Client: My target is a bacterial YqcC-like domain-containing protein: MSGNTRSEKDKQVLAKLAEIEAEMKRIEFWTDDPVKSEVTNFMDAPSFEWWLQCVFLPNARKAARKGEYPEKSQVGLLALRQYDYHTYVEEAQQLLMLLNQFDQLVENS

My starting design is an 88-residue minibinder: NEEFSEEEKREMMKEAFRYVREQLKYAREQGVIDPEEMIELLSRFLNAANKNIVELYKKVKEVYERRDELTPQEIANEIKEIFDEVLQ

Modelled complex:
Amino acid sequence: MSGNTRSEKDKQVLAKLAEIEAEMKRIEFWTDDPVKSEVTNFMDAPSFEWWLQCVFLPNARKAARKGEYPEKSQVGLLALRQYDYHTYVEEAQQLLMLLNQFDQLVENS
Amino acid sequence: NEEFSEEEKREMMKEAFRYVREQLKYAREQGVIDPEEMIELLSRFLNAANKNIVELYKKVKEVYERRDELTPQEIANEIKEIFDEVLQ
Repeated sequence: MSGNTRSEKDKQVLAKLAEIEAEMKRIEFWTDDPVKSEVTNFMDAPSFEWWLQCVFLPNARKAARKGEYPEKSQVGLLALRQYDYHTYVEEAQQLLMLLNQFDQLVENS
Repeated sequence: NEEFSEEEKREMMKEAFRYVREQLKYAREQGVIDPEEMIELLSRFLNAANKNIVELYKKVKEVYERRDELTPQEIANEIKEIFDEVLQ
């Protein structure tokens, strides 16, 4: 098929989100019993990792199942700002790559 | 040789990221780029790495090895040109 179809894009996005979850687990950014919170923005979240696990991934999966994507996706840029300035450990570099790939999949059809 | 394992590519990624980040941080400290431009360039680094980490690694390493011979402006310019070349 020439170019990505909607169904193919949805499959690629869901696969990438699974890779992101797996990488978060590998580097121990994942929590099996995360603290409950109604916060939706990353600035007020208990941690950026919590926000990725509890807000970003569920919302992105919901969007992929509906096939309804925003024109802009910048979670990779957001993660870069969060991990570049402080005690960023090199183990998160693969996660940054995966989040960047997710943004590219969403913005490019 | 362009056949590298995924582990080798991850190590190239770690080294390339360190080289680029150190040099862009230096350029930022010298006033050649501002903080927002540095973040955009790091995002372009990730795009370039997604496309061809082997080519990117070789090129950024070469600039890093010559860094003492380059001004902060020259460092920033060479890094931008590398990203342009890899992303084409």

Where do they meet?

Consultant: The site is mostly helical. The target offers a hydrophobic patch of L77, L80, L96 and M97, bordered by charged R81 and D84 and polar Q93, Q94, N100 and Q101, with Y88 and E90 in a loop.

From binder helix 1, M13 rests on target M97, F17 lies against target Q93, and R21 pairs with target D84. From binder helix 2, I39, L42 and L46 cover the area around target L80, E36 forms a salt bridge with target R81, and N47 and N50 hydrogen-bond to target N100 and Q101, respectively. All structures and binding effects here are computed, not measured.

Client: What does the first trial, R21->Q in helix 1, do?

Consultant: It is predicted to leave binding about the same, so the starting design remains the baseline, the best design so far. Arginine lies against target D84, forming a salt bridge and a hydrogen bond to its backbone. Glutamine gives up the charge but still hydrogen-bonds to D84 and touches target Y88. Binder L42 also gains contact with target D84, and binder L46 with target M97. These gains may offset the lost salt bridge.

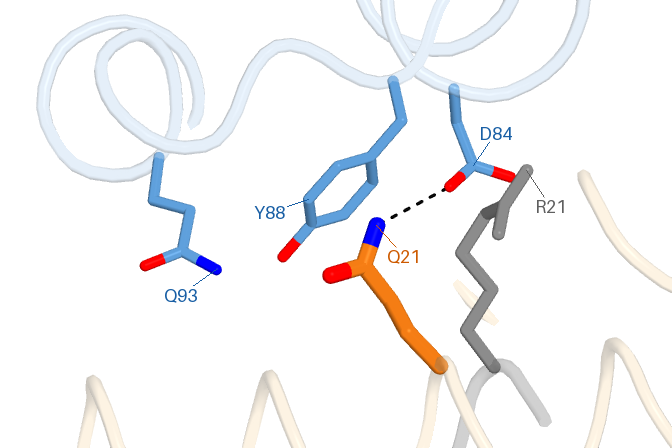
R21->Q with target D84, Y88 and Q93, showing the old side chain in gray, the new one in orange and target residues in blue. The close-ups each come from a single predicted structure, whose polar contacts are dashed; the discussion ignores those that don't recur across predictions.

Client: What about L46->W, in helix 2?

Consultant: That is predicted to bind far worse, and leucine stays. L46 fits against target L80 and N100, whereas the tryptophan variant cannot be placed reliably on the target. The large indole ring probably needs more room than this spot offers.

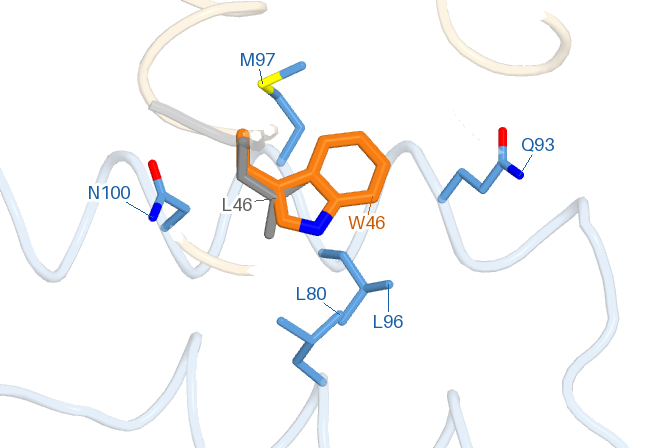
L46->W overlaid on the baseline pose, with target L80, Q93, L96, M97 and N100.

Client: How does R21->Y fare?

Consultant: It is predicted to weaken binding greatly and is dropped. No dependable binding arrangement emerges, so there are no new contacts to compare. A rigid aromatic ring may be unable to follow the path that flexible arginine takes to target D84.

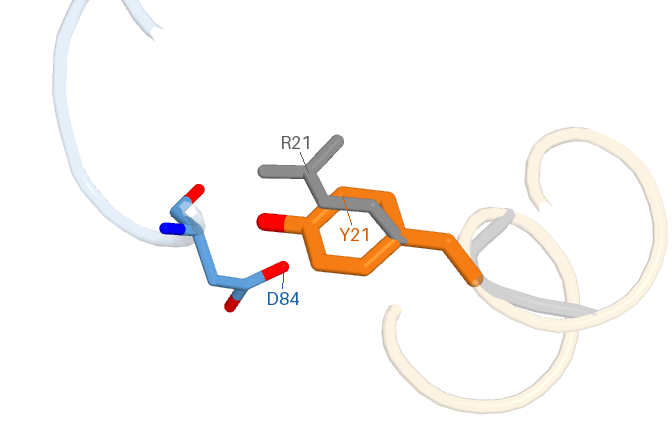
R21->Y overlaid on the baseline pose, with target D84.

Client: And L46->Q?

Consultant: This change is predicted to be very harmful, so the baseline stands. The binder's position becomes uncertain. Glutamine is close to leucine in size, which suggests that polarity is the trouble: an amide pressed against target L80 would shed water without finding a hydrogen-bond partner in that side chain.

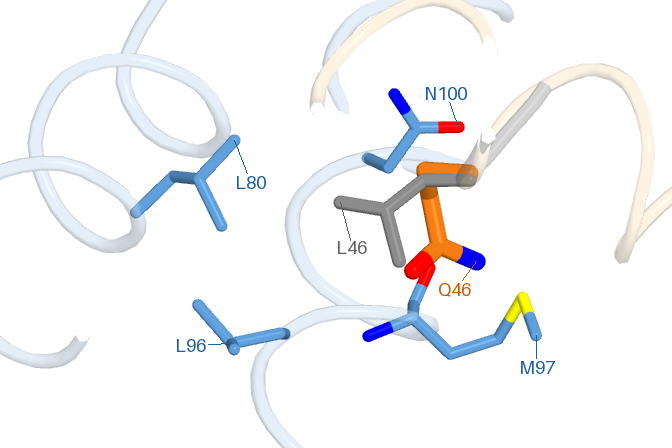
L46->Q overlaid on the baseline pose, with target L80, L96, M97 and N100.

Client: What happens with R21->K?

Consultant: The variant is predicted to bind worse and is not kept. Lysine preserves the salt bridge to target D84 and touches target Y88, while binder K14 gains contact with target E90. However, the hydrogen bond to the D84 backbone is gone. A positive charge alone apparently does not reproduce what arginine does.

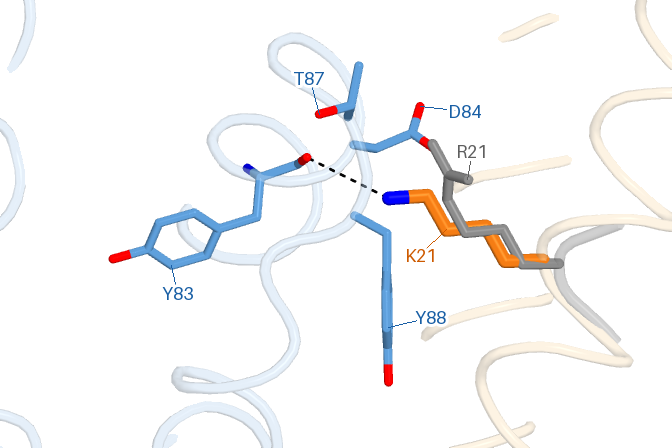
R21->K with target Y83, D84, T87 and Y88.

Client: And R21->H at the same position?

Consultant: It is predicted to be harmless but no real gain, so R21 stays. Histidine sits against target D84 and Y88 without the salt bridge or backbone hydrogen bond, and binder R28 gains a hydrogen bond to the backbone of target Y85, which may compensate. The salt bridge thus seems dispensable, though the contacts do not fully explain why histidine fares better than lysine.

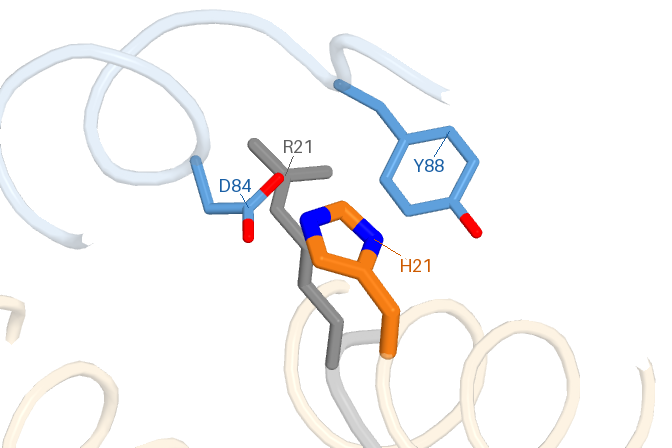
R21->H with target D84 and Y88.

Client: What does M13->F do in helix 1?

Consultant: It is predicted to strengthen binding, and this variant becomes the baseline. Methionine touches target M97, while phenylalanine spans both M97 and Q93. In helix 2, binder L42 gains contact with target D84, and binder L46 with target L96. The broad, rigid ring plausibly covers the target helix more fully and helps the neighboring side chains settle.

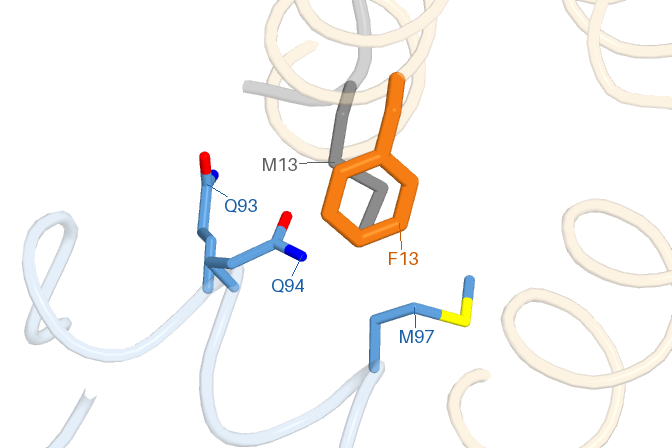
M13->F with target Q93, Q94 and M97.

Client: With F13 in place, how does L46->A compare?

Consultant: It is predicted to bind far worse and is discarded. In this baseline, L46 nestles among target L80, L96, M97 and N100. With alanine, there is no trustworthy placement of the binder. A lone methyl group likely leaves a hollow where leucine fills the hydrophobic patch.

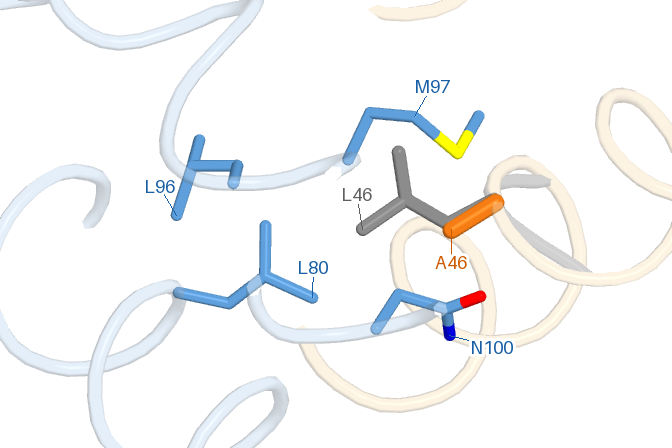
L46->A overlaid on the baseline pose, with target L80, L96, M97 and N100.

Client: What about F17->L, in helix 1?

Consultant: The change is predicted to weaken binding sharply, so F17 is retained. Its ring lies across target Q93 and L96, and the leucine variant has no well-defined position on the target. Leucine is also hydrophobic, so the ring's reach or flat shape probably matters.

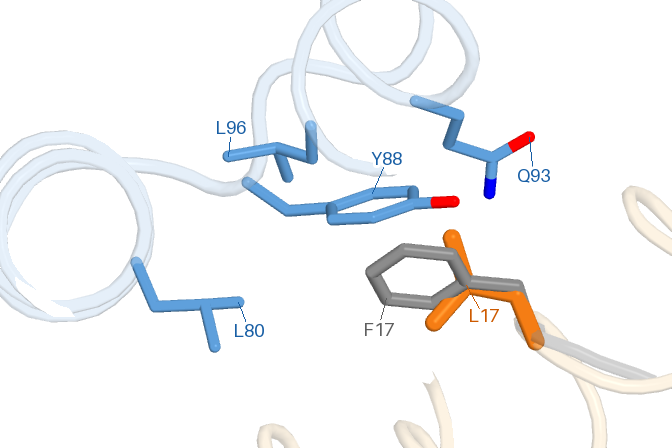
F17->L overlaid on the baseline pose, with target L80, Y88, Q93 and L96.

Client: What if R21->Y and L46->K come together?

Consultant: The pair is predicted to be very harmful, and neither is carried forward. In the baseline, binder R21 pairs with target D84 and touches Y88, while binder L46 fills the hydrophobic patch. The variant yields no reliable complex. Burying a lysine charge could be costly, but R21->Y is already very damaging alone in the starting design, so the lysine's share is unknown.

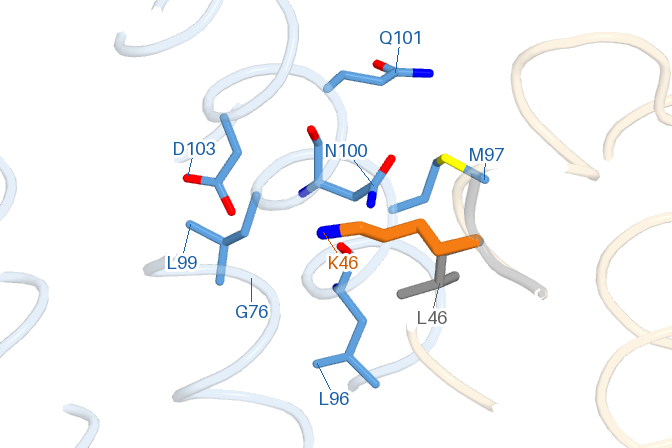
L46->K overlaid on the baseline pose, with target G76, L96, M97, L99, N100, Q101 and D103.

Client: How about L46->I?

Consultant: Isoleucine is predicted to bind worse, leaving the baseline as it is. It keeps leucine's contacts with target L80 and N100 but loses L96 and M97. Binder F17 also loses target L96, although binder N50 gains a hydrogen bond to target N100. The two isomers share size and hydrophobicity, so branching next to the backbone seems to fit this patch less well.

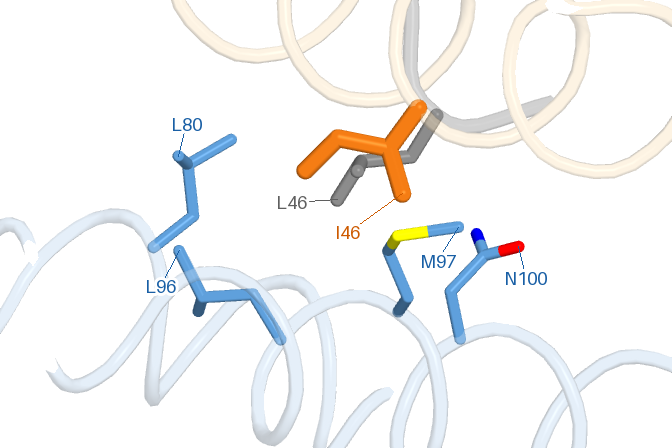
L46->I with target L80, L96, M97 and N100.

Client: What comes of R10->W with K14->E, both in helix 1?

Consultant: Together they are predicted to be helpful, and both enter the baseline alongside F13. Binder R10 has no consistent contact with the target, whereas tryptophan lies over target Q94, M97 and L98. Binder K14 only grazes target Q93, whereas glutamate rests against target Q94 and hydrogen-bonds to it. The ring plausibly extends the hydrophobic cover while the carboxylate accepts a hydrogen bond from the amide. Neither change appears alone, so the credit cannot be divided.

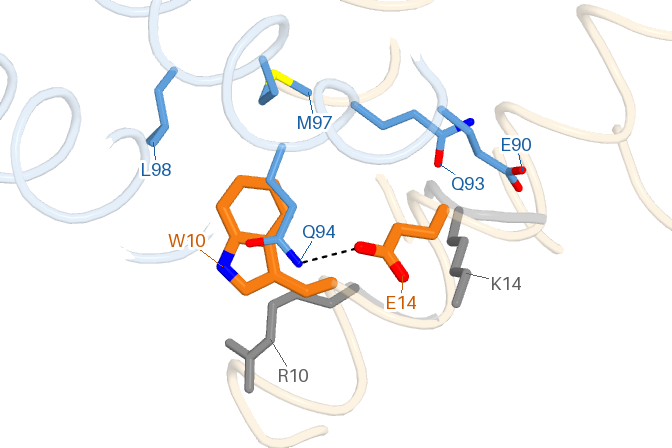
R10->W and K14->E with target E90, Q93, Q94, M97 and L98.

Client: And R18->Q, further along that helix?

Consultant: It is predicted to bind far worse, so arginine stays. Binder R18 forms a salt bridge with E90 in the target's loop. Glutamine loses this, makes only glancing contact with target Q93, and the binder shifts on the target. That suggests the long, charged side chain helps hold helix 1 in position.

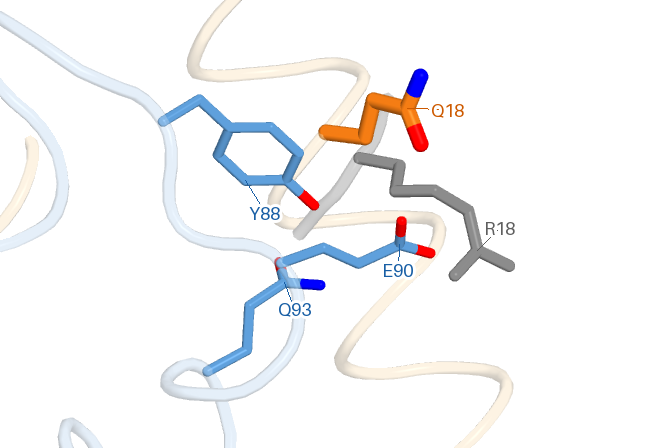
R18->Q with target Y88, E90 and Q93.

Client: How does the trial combining R21->N in helix 1 and N47->Y in helix 2 turn out?

Consultant: The combination is predicted to weaken binding greatly, and both changes are dropped. In the baseline, binder R21 touches target Y88 and pairs with D84, and binder N47 hydrogen-bonds to target N100 and Q104. How the variant would sit is unclear. Asparagine may be too short at 21, or tyrosine too bulky at 47, but this trial cannot separate them.

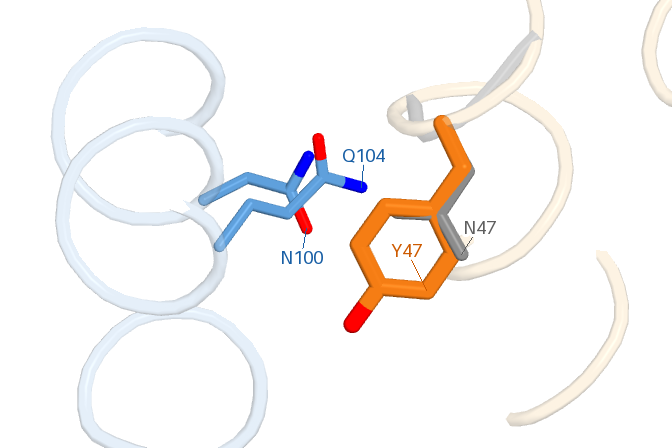
N47->Y overlaid on the baseline pose, with target N100 and Q104.

Client: What does A49->L do in helix 2?

Consultant: It is predicted to be very harmful and is not adopted. Binder A49 only brushes target M97, which might look like room to grow, yet the leucine variant finds no convincing fit. The gap is probably too tight for a larger side chain.

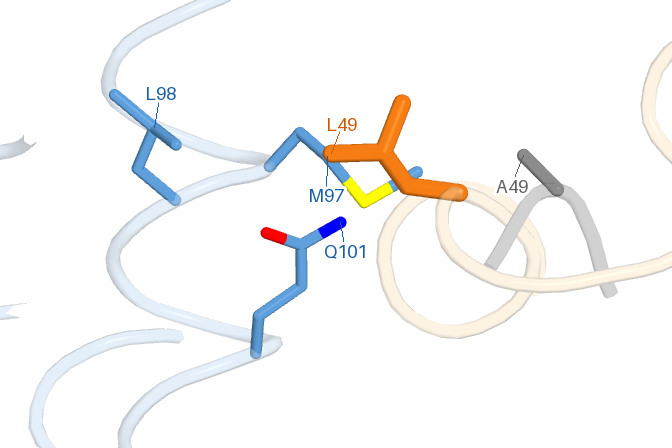
A49->L overlaid on the baseline pose, with target M97, L98 and Q101.

Client: What about M38->K, also in helix 2?

Consultant: This variant is predicted to bind better and becomes the baseline. Methionine hardly reaches target D84, while lysine forms a salt bridge with it. Binder E14 gains a backbone hydrogen bond with target Q93, and binder R21 gains hydrogen bonds to target Q93 and the backbone of Y83, though binder I39 loses contact with target Y85. A flexible positive side chain seems to suit this acidic spot, and may let R21 engage other partners while still pairing with D84.

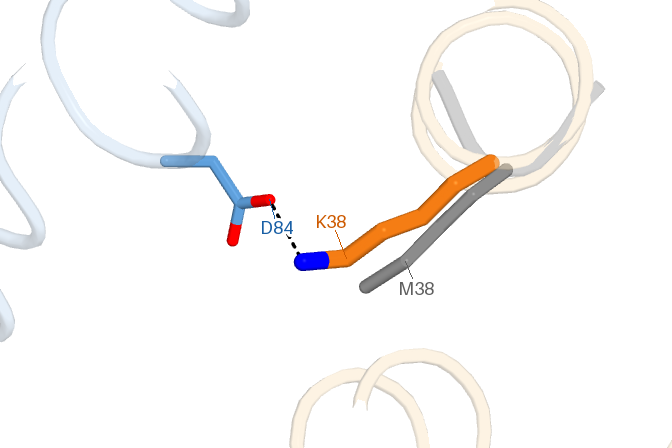
M38->K with target D84.

Client: And A49->V on that baseline?

Consultant: Valine is predicted to weaken binding, so alanine stays. It makes fuller contact with target M97 than alanine does, and binder N50 gains a hydrogen bond to target N100, but binder L46 loses target L96. The added bulk may prop helix 2 away from the hydrophobic patch, which would fit the greater predicted harm from leucine.

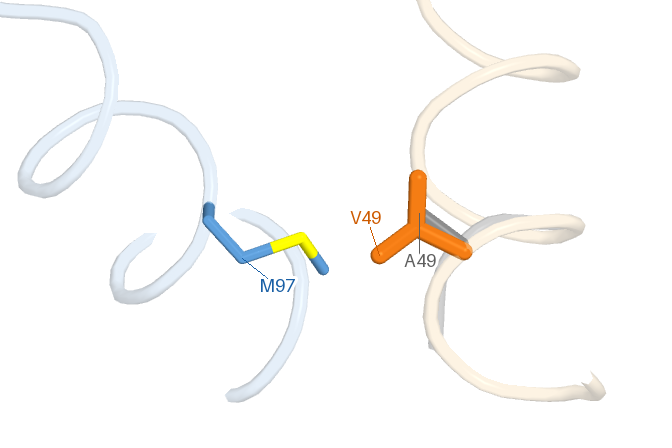
A49->V with target M97.

Client: Which design comes out best overall?

Consultant: The one carrying R10->W, M13->F, K14->E and M38->K. It is predicted to bind far better than the start, with a confidently modelled interface.

Its sequence is: NEEFSEEEKWEMFEEAFRYVREQLKYAREQGVIDPEEKIELLSRFLNAANKNIVELYKKVKEVYERRDELTPQEIANEIKEIFDEVLQ

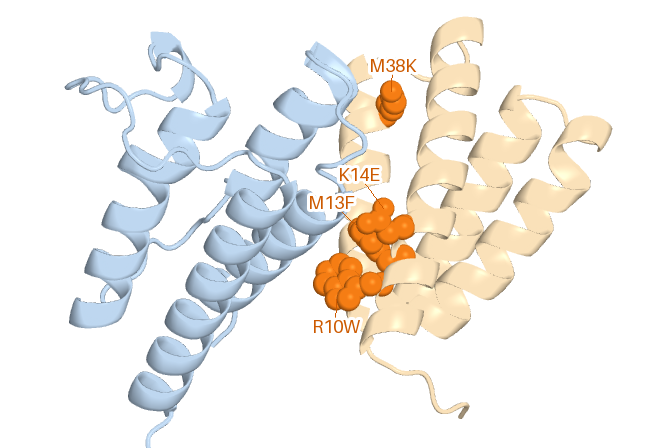
The whole final complex, with the target in pale blue, the binder in pale orange and the side chains that differ from the start as orange spheres.

Client: So what does this target want from a binder?

Consultant: The predictions favor a closely fitted hydrophobic center. Binder position 46 needs leucine against target L80, L96, M97 and N100. Phenylalanine is favored at 17, over target Q93 and L96, and at 13, over target Q93 and M97. Binder W10 and E14, favored as a pair, extend the interface to target Q94.

Around that center, the predictions favor positive side chains facing the target's acids: binder R18 for target E90, and binder K38 for target D84. Arginine suits binder position 21, although glutamine and histidine do about as well in the starting design. Binder P35, E36, I39, L42, N47 and N50 complete the modelled interface, but no trial isolates their roles.

The predictions argue against larger, smaller, polar or differently branched replacements for binder L46, against leucine at 17, against removing the charge at 18, and against tyrosine or lysine at 21. They also favor keeping position 49 as small as alanine, since a new contact there appears to cost the fit at the center.